Side-chain swaps in a minibinder for a DUF3168 domain-containing protein

The target is a DUF3168 domain-containing protein.

Target sequence: MDEVFWALLSGSSAVQSLVGERIFWGIAPQSAGLPYLVLNIISATDNPHMQGAGGFFQYRVQVDSYGADRSAARTLSRAVRGEINGTRAGEIRLILFDAEREIFESGADGRPFRISQDYIVTWRPDHG

Starting binder sequence: NEEDEIERFRRQEKERLRKLFRGMDKEELFEIIKLLVDFFKRRGGDDYNEERREFRRLFFEEAREFVKENFPDDEGEFEELFREFLRFMQ

Here is the predicted structure of the unmutated complex.
Amino acid sequence: MDEVFWALLSGSSAVQSLVGERIFWGIAPQSAGLPYLVLNIISATDNPHMQGAGGFFQYRVQVDSYGADRSAARTLSRAVRGEINGTRAGEIRLILFDAEREIFESGADGRPFRISQDYIVTWRPDHG
Amino acid sequence: NEEDEIERFRRQEKERLRKLFRGMDKEELFEIIKLLVDFFKRRGGDDYNEERREFRRLFFEEAREFVKENFPDDEGEFEELFREFLRFMQ
Repeated sequence: MDEVFWALLSGSSAVQSLVGERIFWGIAPQSAGLPYLVLNIISATDNPHMQGAGGFFQYRVQVDSYGADRSAARTLSRAVRGEINGTRAGEIRLILFDAEREIFESGADGRPFRISQDYIVTWRPDHG
Repeated sequence: NEEDEIERFRRQEKERLRKLFRGMDKEELFEIIKLLVDFFKRRGGDDYNEERREFRRLFFEEAREFVKENFPDDEGEFEELFREFLRFMQ
């Protein structure tokens, strides 16, 4: 699932024009230039008891759009949503936007703006 | 301007959802809807912003219209799912 999800974003001209190759699972390098994306799998399906073989799996994927200012973060977050919301790709049967929030971290000056988006990814292993 | 861009974005999402539903057979559509309702039931809290509620509503409304147009004999089953969704959105 994660390889297909990453490929959707990295293959998007709209996303690539903003972040280039700066799409990171888990955590971005400290030296990463803005803007960039950070991806995290927050949860996976807890329904192994779903009836029948070849059932669907669901992941909650958090996509964090980091920008030098609010406008840059919003532009990136909209490019991500415009690319992947309501799409299907291979074993990913559906990516659906679920939630969005702006996150302003207190503490150190110069912290980048972050817009955090949650996507529900419905996955069906390759077997009919 | 920003308002025009938001309106285009939402219109594009509607068209993308309609295209998505046309690519599904009935069994896949209903199974995905059931999975989404179950997923929403497990999520407690309401710390999410208004955009979450607006898009969830858009998705299910478009699915409802699609079912009415394409699978009218199954509208009753979908209405049960839609009522269940509304309990967790309001």

Every structure here, and every gain, loss or tie, is a computational estimate rather than a measurement.

The first step changes the binder's glutamate 5 to threonine and leucine 20 to proline. Predicted binding is essentially unchanged, so the starting sequence remains the working design. Neither residue at position 5 holds a steady contact. Proline keeps leucine's packing against the target's Arg88 and Leu94 and adds Gly86, a surprising tolerance for a residue that usually disrupts helices.

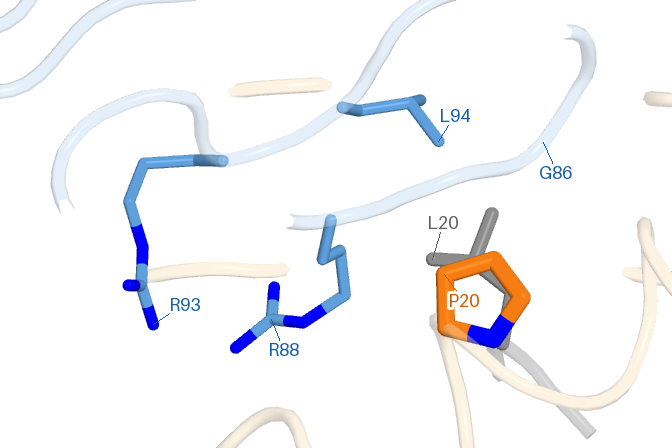
Leucine 20 to proline near the target's Gly86, Arg88 and Leu94, with the old side chain gray, the new one orange and target residues blue. In every panel, a dashed line is a polar contact in that particular model; some don't hold up in repeat predictions, and the text doesn't count them.

Next, arginine 42 goes to serine and phenylalanine 55 to valine. The pair is predicted to stabilize the complex greatly, and both swaps enter the working design. Ser42, in the second helix, gives up a hydrogen bond to the target's Asn47. Val55, in the third, leaves the target's Asn85 but still rests on Leu96 and Phe97. Lost contacts do not explain a gain, though a smaller side chain may let the helix sit more comfortably.

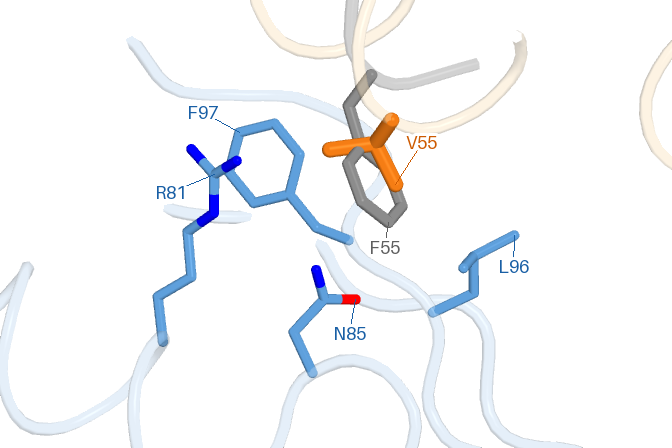
Phenylalanine 55 to valine, with the target's Asn85, Leu96 and Phe97.

Changing glutamate 13 to aspartate and arginine 52 to proline gives a better predicted binder, and both are kept. The shorter acid preserves a salt bridge to the target's Arg81 and a hydrogen bond to Asn85. Arg52 had polar contacts with the target's Asp98, whereas proline lies against Phe97, Asp98 and Ala99. A compact ring may suit this strand, although either swap could be responsible.

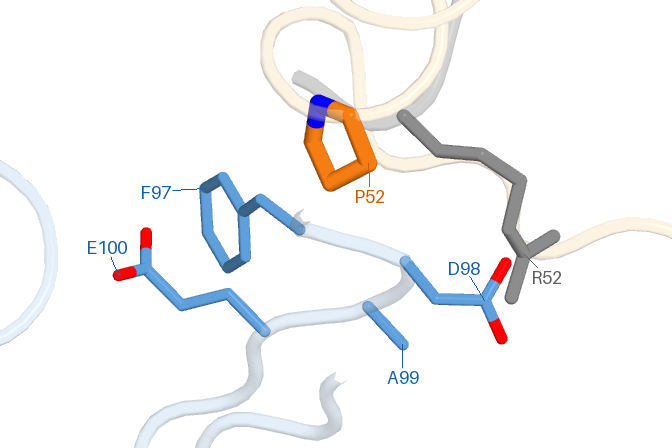
Arginine 52 to proline, with the target's Phe97, Asp98 and Ala99.

With arginine 16 changed to asparagine and phenylalanine 40 to tryptophan, the score stays about level, and neither is adopted. Asn16 keeps a hydrogen bond to the target's backbone at Asn85 but loses those at Gly82 and Glu83. Trp40 retains the packing on the target's Ile120, reaches Leu96 and hydrogen-bonds to Asp98. The changes may offset each other, or both may matter little.

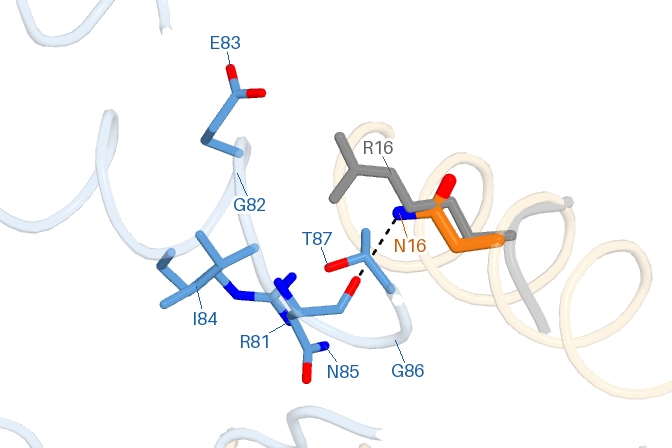
Arginine 16 to asparagine beside the target's Gly82 through Thr87.

The fifth step takes valine 55 to glutamine and phenylalanine 59 to arginine. This variant is predicted to bind far more weakly and is discarded. Both original side chains lay on the target's Leu96. Their replacements hydrogen-bond to the target's Arg81, Asn85 and Phe97 backbone, while the binder's Asp13 loses its salt bridge. The new bonds probably cannot repay the cost of stripping water from polar groups beside a hydrophobic patch.

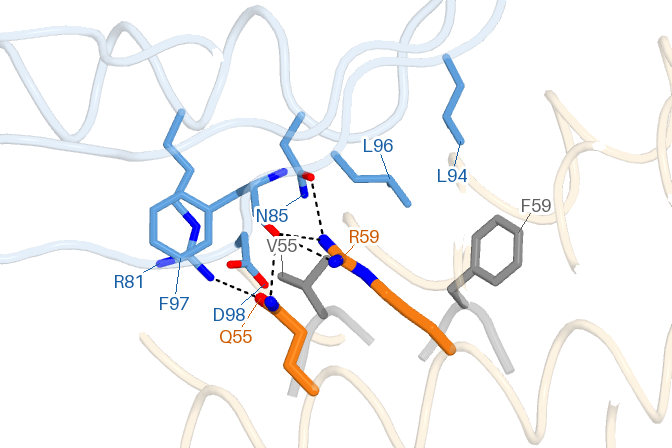
Valine 55 to glutamine and phenylalanine 59 to arginine, with the target's Arg81, Asn85, Leu96 and Phe97.

Swapping phenylalanine 9 to arginine and lysine 34 to arginine is predicted to destabilize the complex, so the working design stands. Phe9, in the first helix, covered the target's Arg78, Arg81 and Gly82. Arg9 brings a positive charge close to both arginines, making repulsion a likely cause. Arg34 also only grazes the target's His49, against which the lysine had packed.

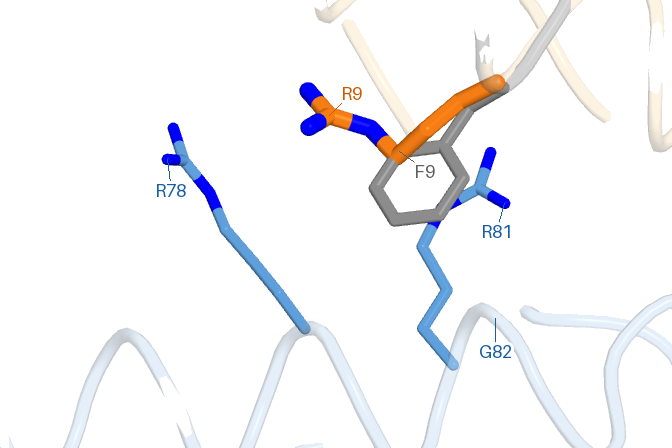
Phenylalanine 9 to arginine, with the target's Arg78, Arg81 and Gly82.

Phenylalanine 40 to tyrosine, together with valine 55 to isoleucine, yields a much poorer predicted binder and is set aside. The new residues meet the same target partners as the old, Ile120 and Leu96 respectively. Elsewhere the binder's Asp38 and Glu51 lose their links to the target's His49 and Arg78, but the contacts do not readily explain so large a drop.

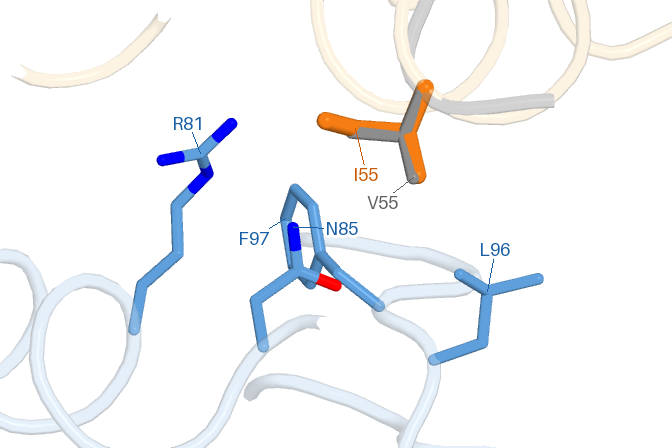
Valine 55 to isoleucine, with the target's Leu96 and Phe97.

The eighth step changes arginine 10 to leucine and phenylalanine 39 to histidine. The result is expected to be a stronger binder and becomes the working design. Leu10 only brushes the target's Arg81, though it removes a positive charge from that neighborhood. Phe39 lay on the target's Gln58 and Ile120, while histidine keeps Ile120 and hydrogen-bonds to Asp98. A polar ring plausibly suits this mixed surface, but its share of the gain is unknown.

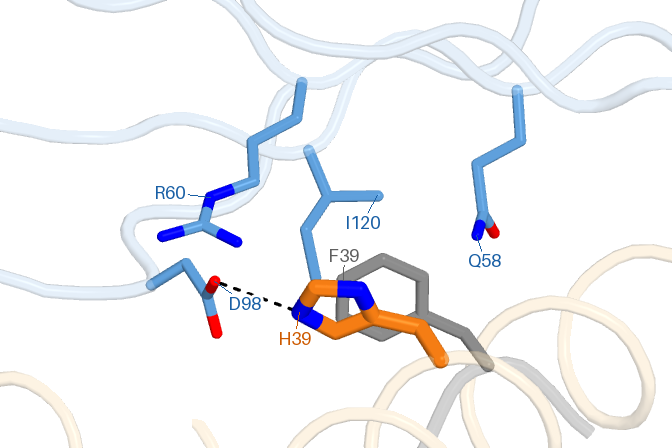
Phenylalanine 39 to histidine, with the target's Gln58, Asp98 and Ile120.

A variant with isoleucine 32 changed to phenylalanine and proline 52 to alanine is inferior by the score and is dropped. Phe32 presses against the target's Phe56, Arg93, Leu94 and Thr122, which isoleucine only skimmed. Ala52 no longer reaches the target's Ala99, and the nearby binder residue Asn49 loses its hydrogen bond to the target's backbone at Glu100. Crowding at position 32 or loosening around 52 could each be the cause.

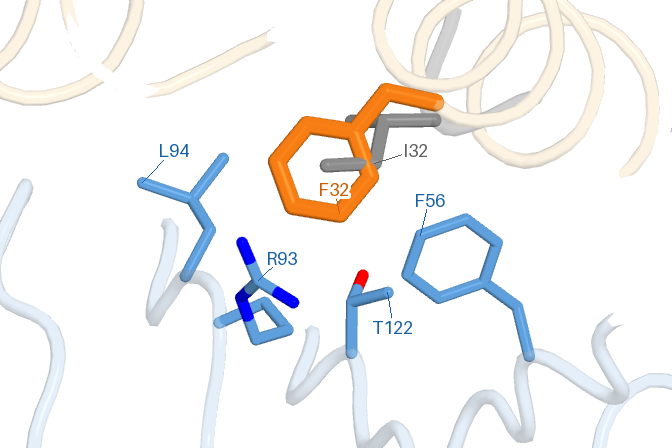
Isoleucine 32 to phenylalanine, with the target's Phe56, Arg93, Leu94 and Thr122.

Arginine 16 to asparagine now accompanies leucine 36 to valine. The pair is predicted to destabilize the complex severely and is not kept. Asn16 reproduces arginine's contacts here, and it was tolerated earlier. Suspicion therefore falls on position 36, where leucine spans the target's Leu96 and Ile120 but valine reaches only Leu96. Valine is also less suited to a helix.

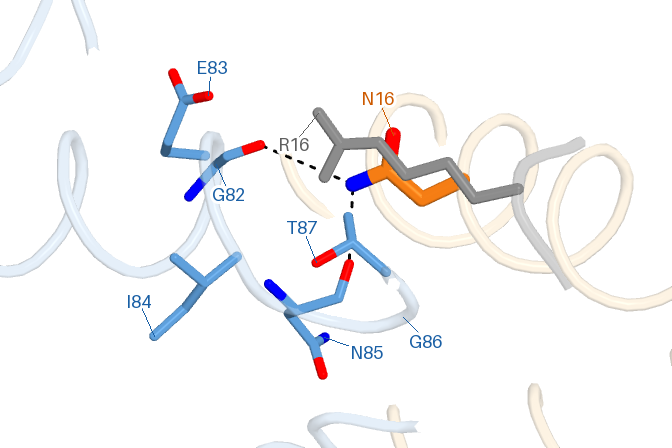
Arginine 16 to asparagine, with the target's Gly82, Asn85, Gly86 and Thr87.

Changing arginine 16 to histidine and leucine 20 to asparagine leaves predicted binding about the same, and the working design is retained. His16 loses the hydrogen bond to the target's Gly82. Asn20 trades packing on the target's Leu94 for hydrogen bonds with Gly86, Thr87, Arg88 and Arg93. On an exposed loop, such bonds may simply replace those made with water.

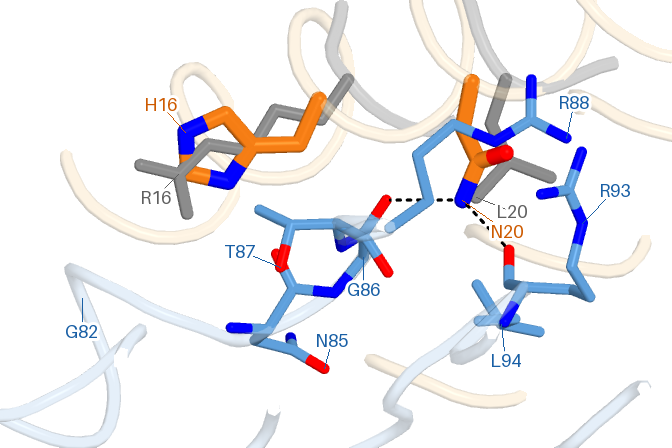
Arginine 16 to histidine and leucine 20 to asparagine, with the target's Gly82, Asn85 through Arg88, Arg93 and Leu94.

In the twelfth step, glutamate 2 goes to tryptophan and glutamate 51 to lysine. The design is expected to be a far weaker binder and is rejected. Trp2 lies against the target's Arg74 where glutamate formed a salt bridge. Glu51 paired with the target's Arg78 and Arg81 and rested on Phe97, whereas lysine makes only glancing contact. Reversing the charge opposite this basic helix is a likely source of the loss.

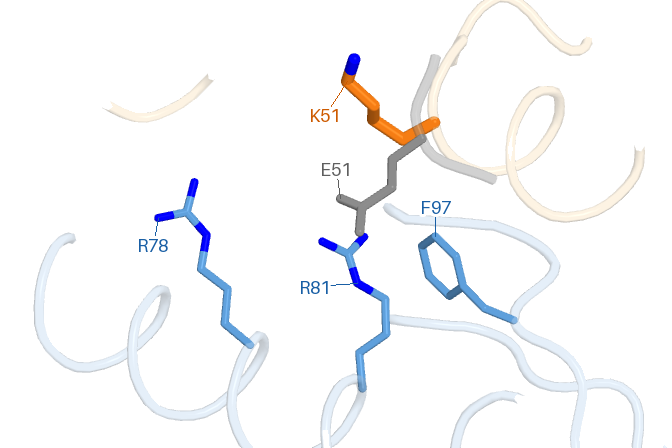
Glutamate 51 to lysine, with the target's Arg78, Arg81 and Phe97.

With aspartate 13 changed to isoleucine and leucine 35 to asparagine, the binder is again predicted to bind much more weakly, and neither swap stays. Ile13 touches the target's Asn85 but can form neither the hydrogen bond to it nor the salt bridge to Arg81. Asn35 keeps a backbone hydrogen bond to the target's Gln58 but loses leucine's packing there. Either loss may matter, as may the binder's Phe9 slipping off the target's Arg78 and Gly82.

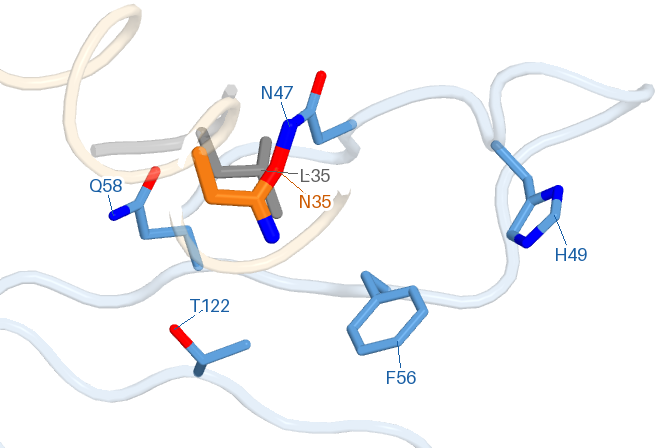
Leucine 35 to asparagine, with the target's His49, Phe56 and Gln58.

Phenylalanine 9 to glutamine, paired with methionine 24 to tryptophan, has little effect on the score and is not carried forward. Gln9 covers the same target residues as the ring and adds hydrogen bonds to Arg78. Trp24, in a loop, settles on the target's Leu94, whereas methionine just reached Arg93. Compared with the earlier arginine, glutamine suggests that position 9 accepts polarity more readily than positive charge.

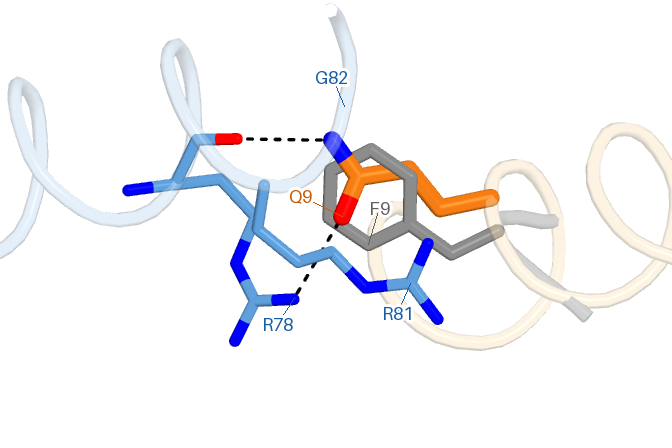
Phenylalanine 9 to glutamine, with the target's Arg78, Arg81 and Gly82.

Changing glutamate 2 to glutamine and glutamate 5 to arginine is neutral for predicted stability, so the working design holds. Salt bridges to the target's Arg74 and Arg78 disappear, including the one from the binder's Glu51 to Arg78, and Arg5 sits beside a like charge. These pairings appear dispensable, perhaps because they are open to water. That points toward Lys51, more than the lost bridge at position 2, in the twelfth step.

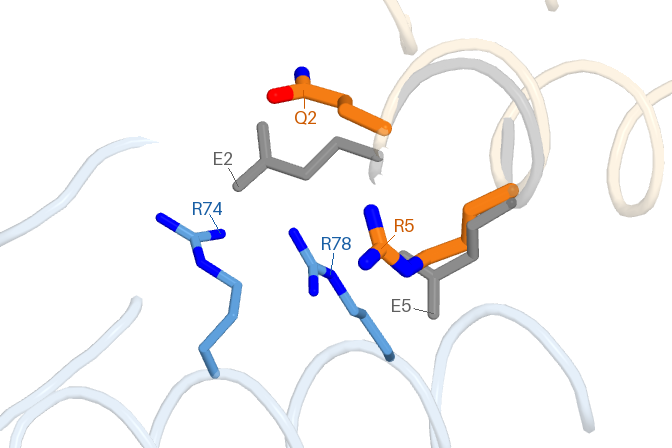
Glutamate 2 to glutamine and glutamate 5 to arginine, with the target's Arg74 and Arg78.

Histidine 39 to glutamate, with asparagine 49 to lysine, gives a comparable predicted binder, and neither is adopted. Glu39 stays on the target's Ile120 and exchanges the hydrogen bond to Asp98 for a salt bridge to Arg60. Lys49 gives up the bond to the target's Glu100 backbone and pairs with Glu102, but approaches Arg70 and Arg74. The gains and losses may roughly cancel.

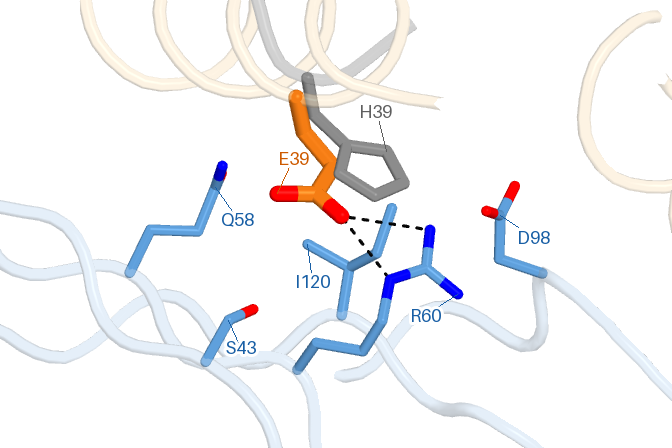
Histidine 39 to glutamate, with the target's Arg60, Asp98 and Ile120.

The best design overall is the one from the eighth step, carrying Leu10, Asp13, His39, Ser42, Pro52 and Val55. It is predicted to bind far more tightly than the starting sequence, and its interface is modelled with confidence.

Final binder sequence: NEEDEIERFLRQDKERLRKLFRGMDKEELFEIIKLLVDHFKSRGGDDYNEEPREVRRLFFEEAREFVKENFPDDEGEFEELFREFLRFMQ

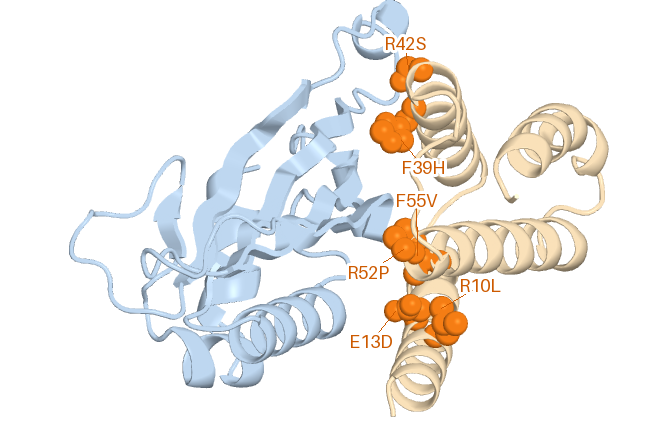
The final complex, with the target pale blue, the binder pale orange and side chains that differ from the start as orange spheres.

Since the swaps came in pairs, the preferences of single positions are inferences. The predictions favor close hydrophobic packing on the target's Leu94, Leu96, Phe97 and Ile120, supplied by the binder's Leu36, Phe40, Val55 and Phe59. Nearby, they favor proline at binder position 52, leucine at 35, and a side chain at 39 that can rest on the target's Ile120 while pairing with Asp98 or Arg60. Opposite the target's Arg81, they favor acids at binder positions 13 and 51 and an uncharged residue at 9. Binder positions 5, 16 and 20 appear permissive.

The changes to avoid, by these predictions, are positive charge at binder positions 9 and 51, polar residues at 55 and 59, and a shorter side chain at 36. Even conservative swaps around the hydrophobic patch can be costly, and extra hydrogen bonds do not reliably improve predicted binding.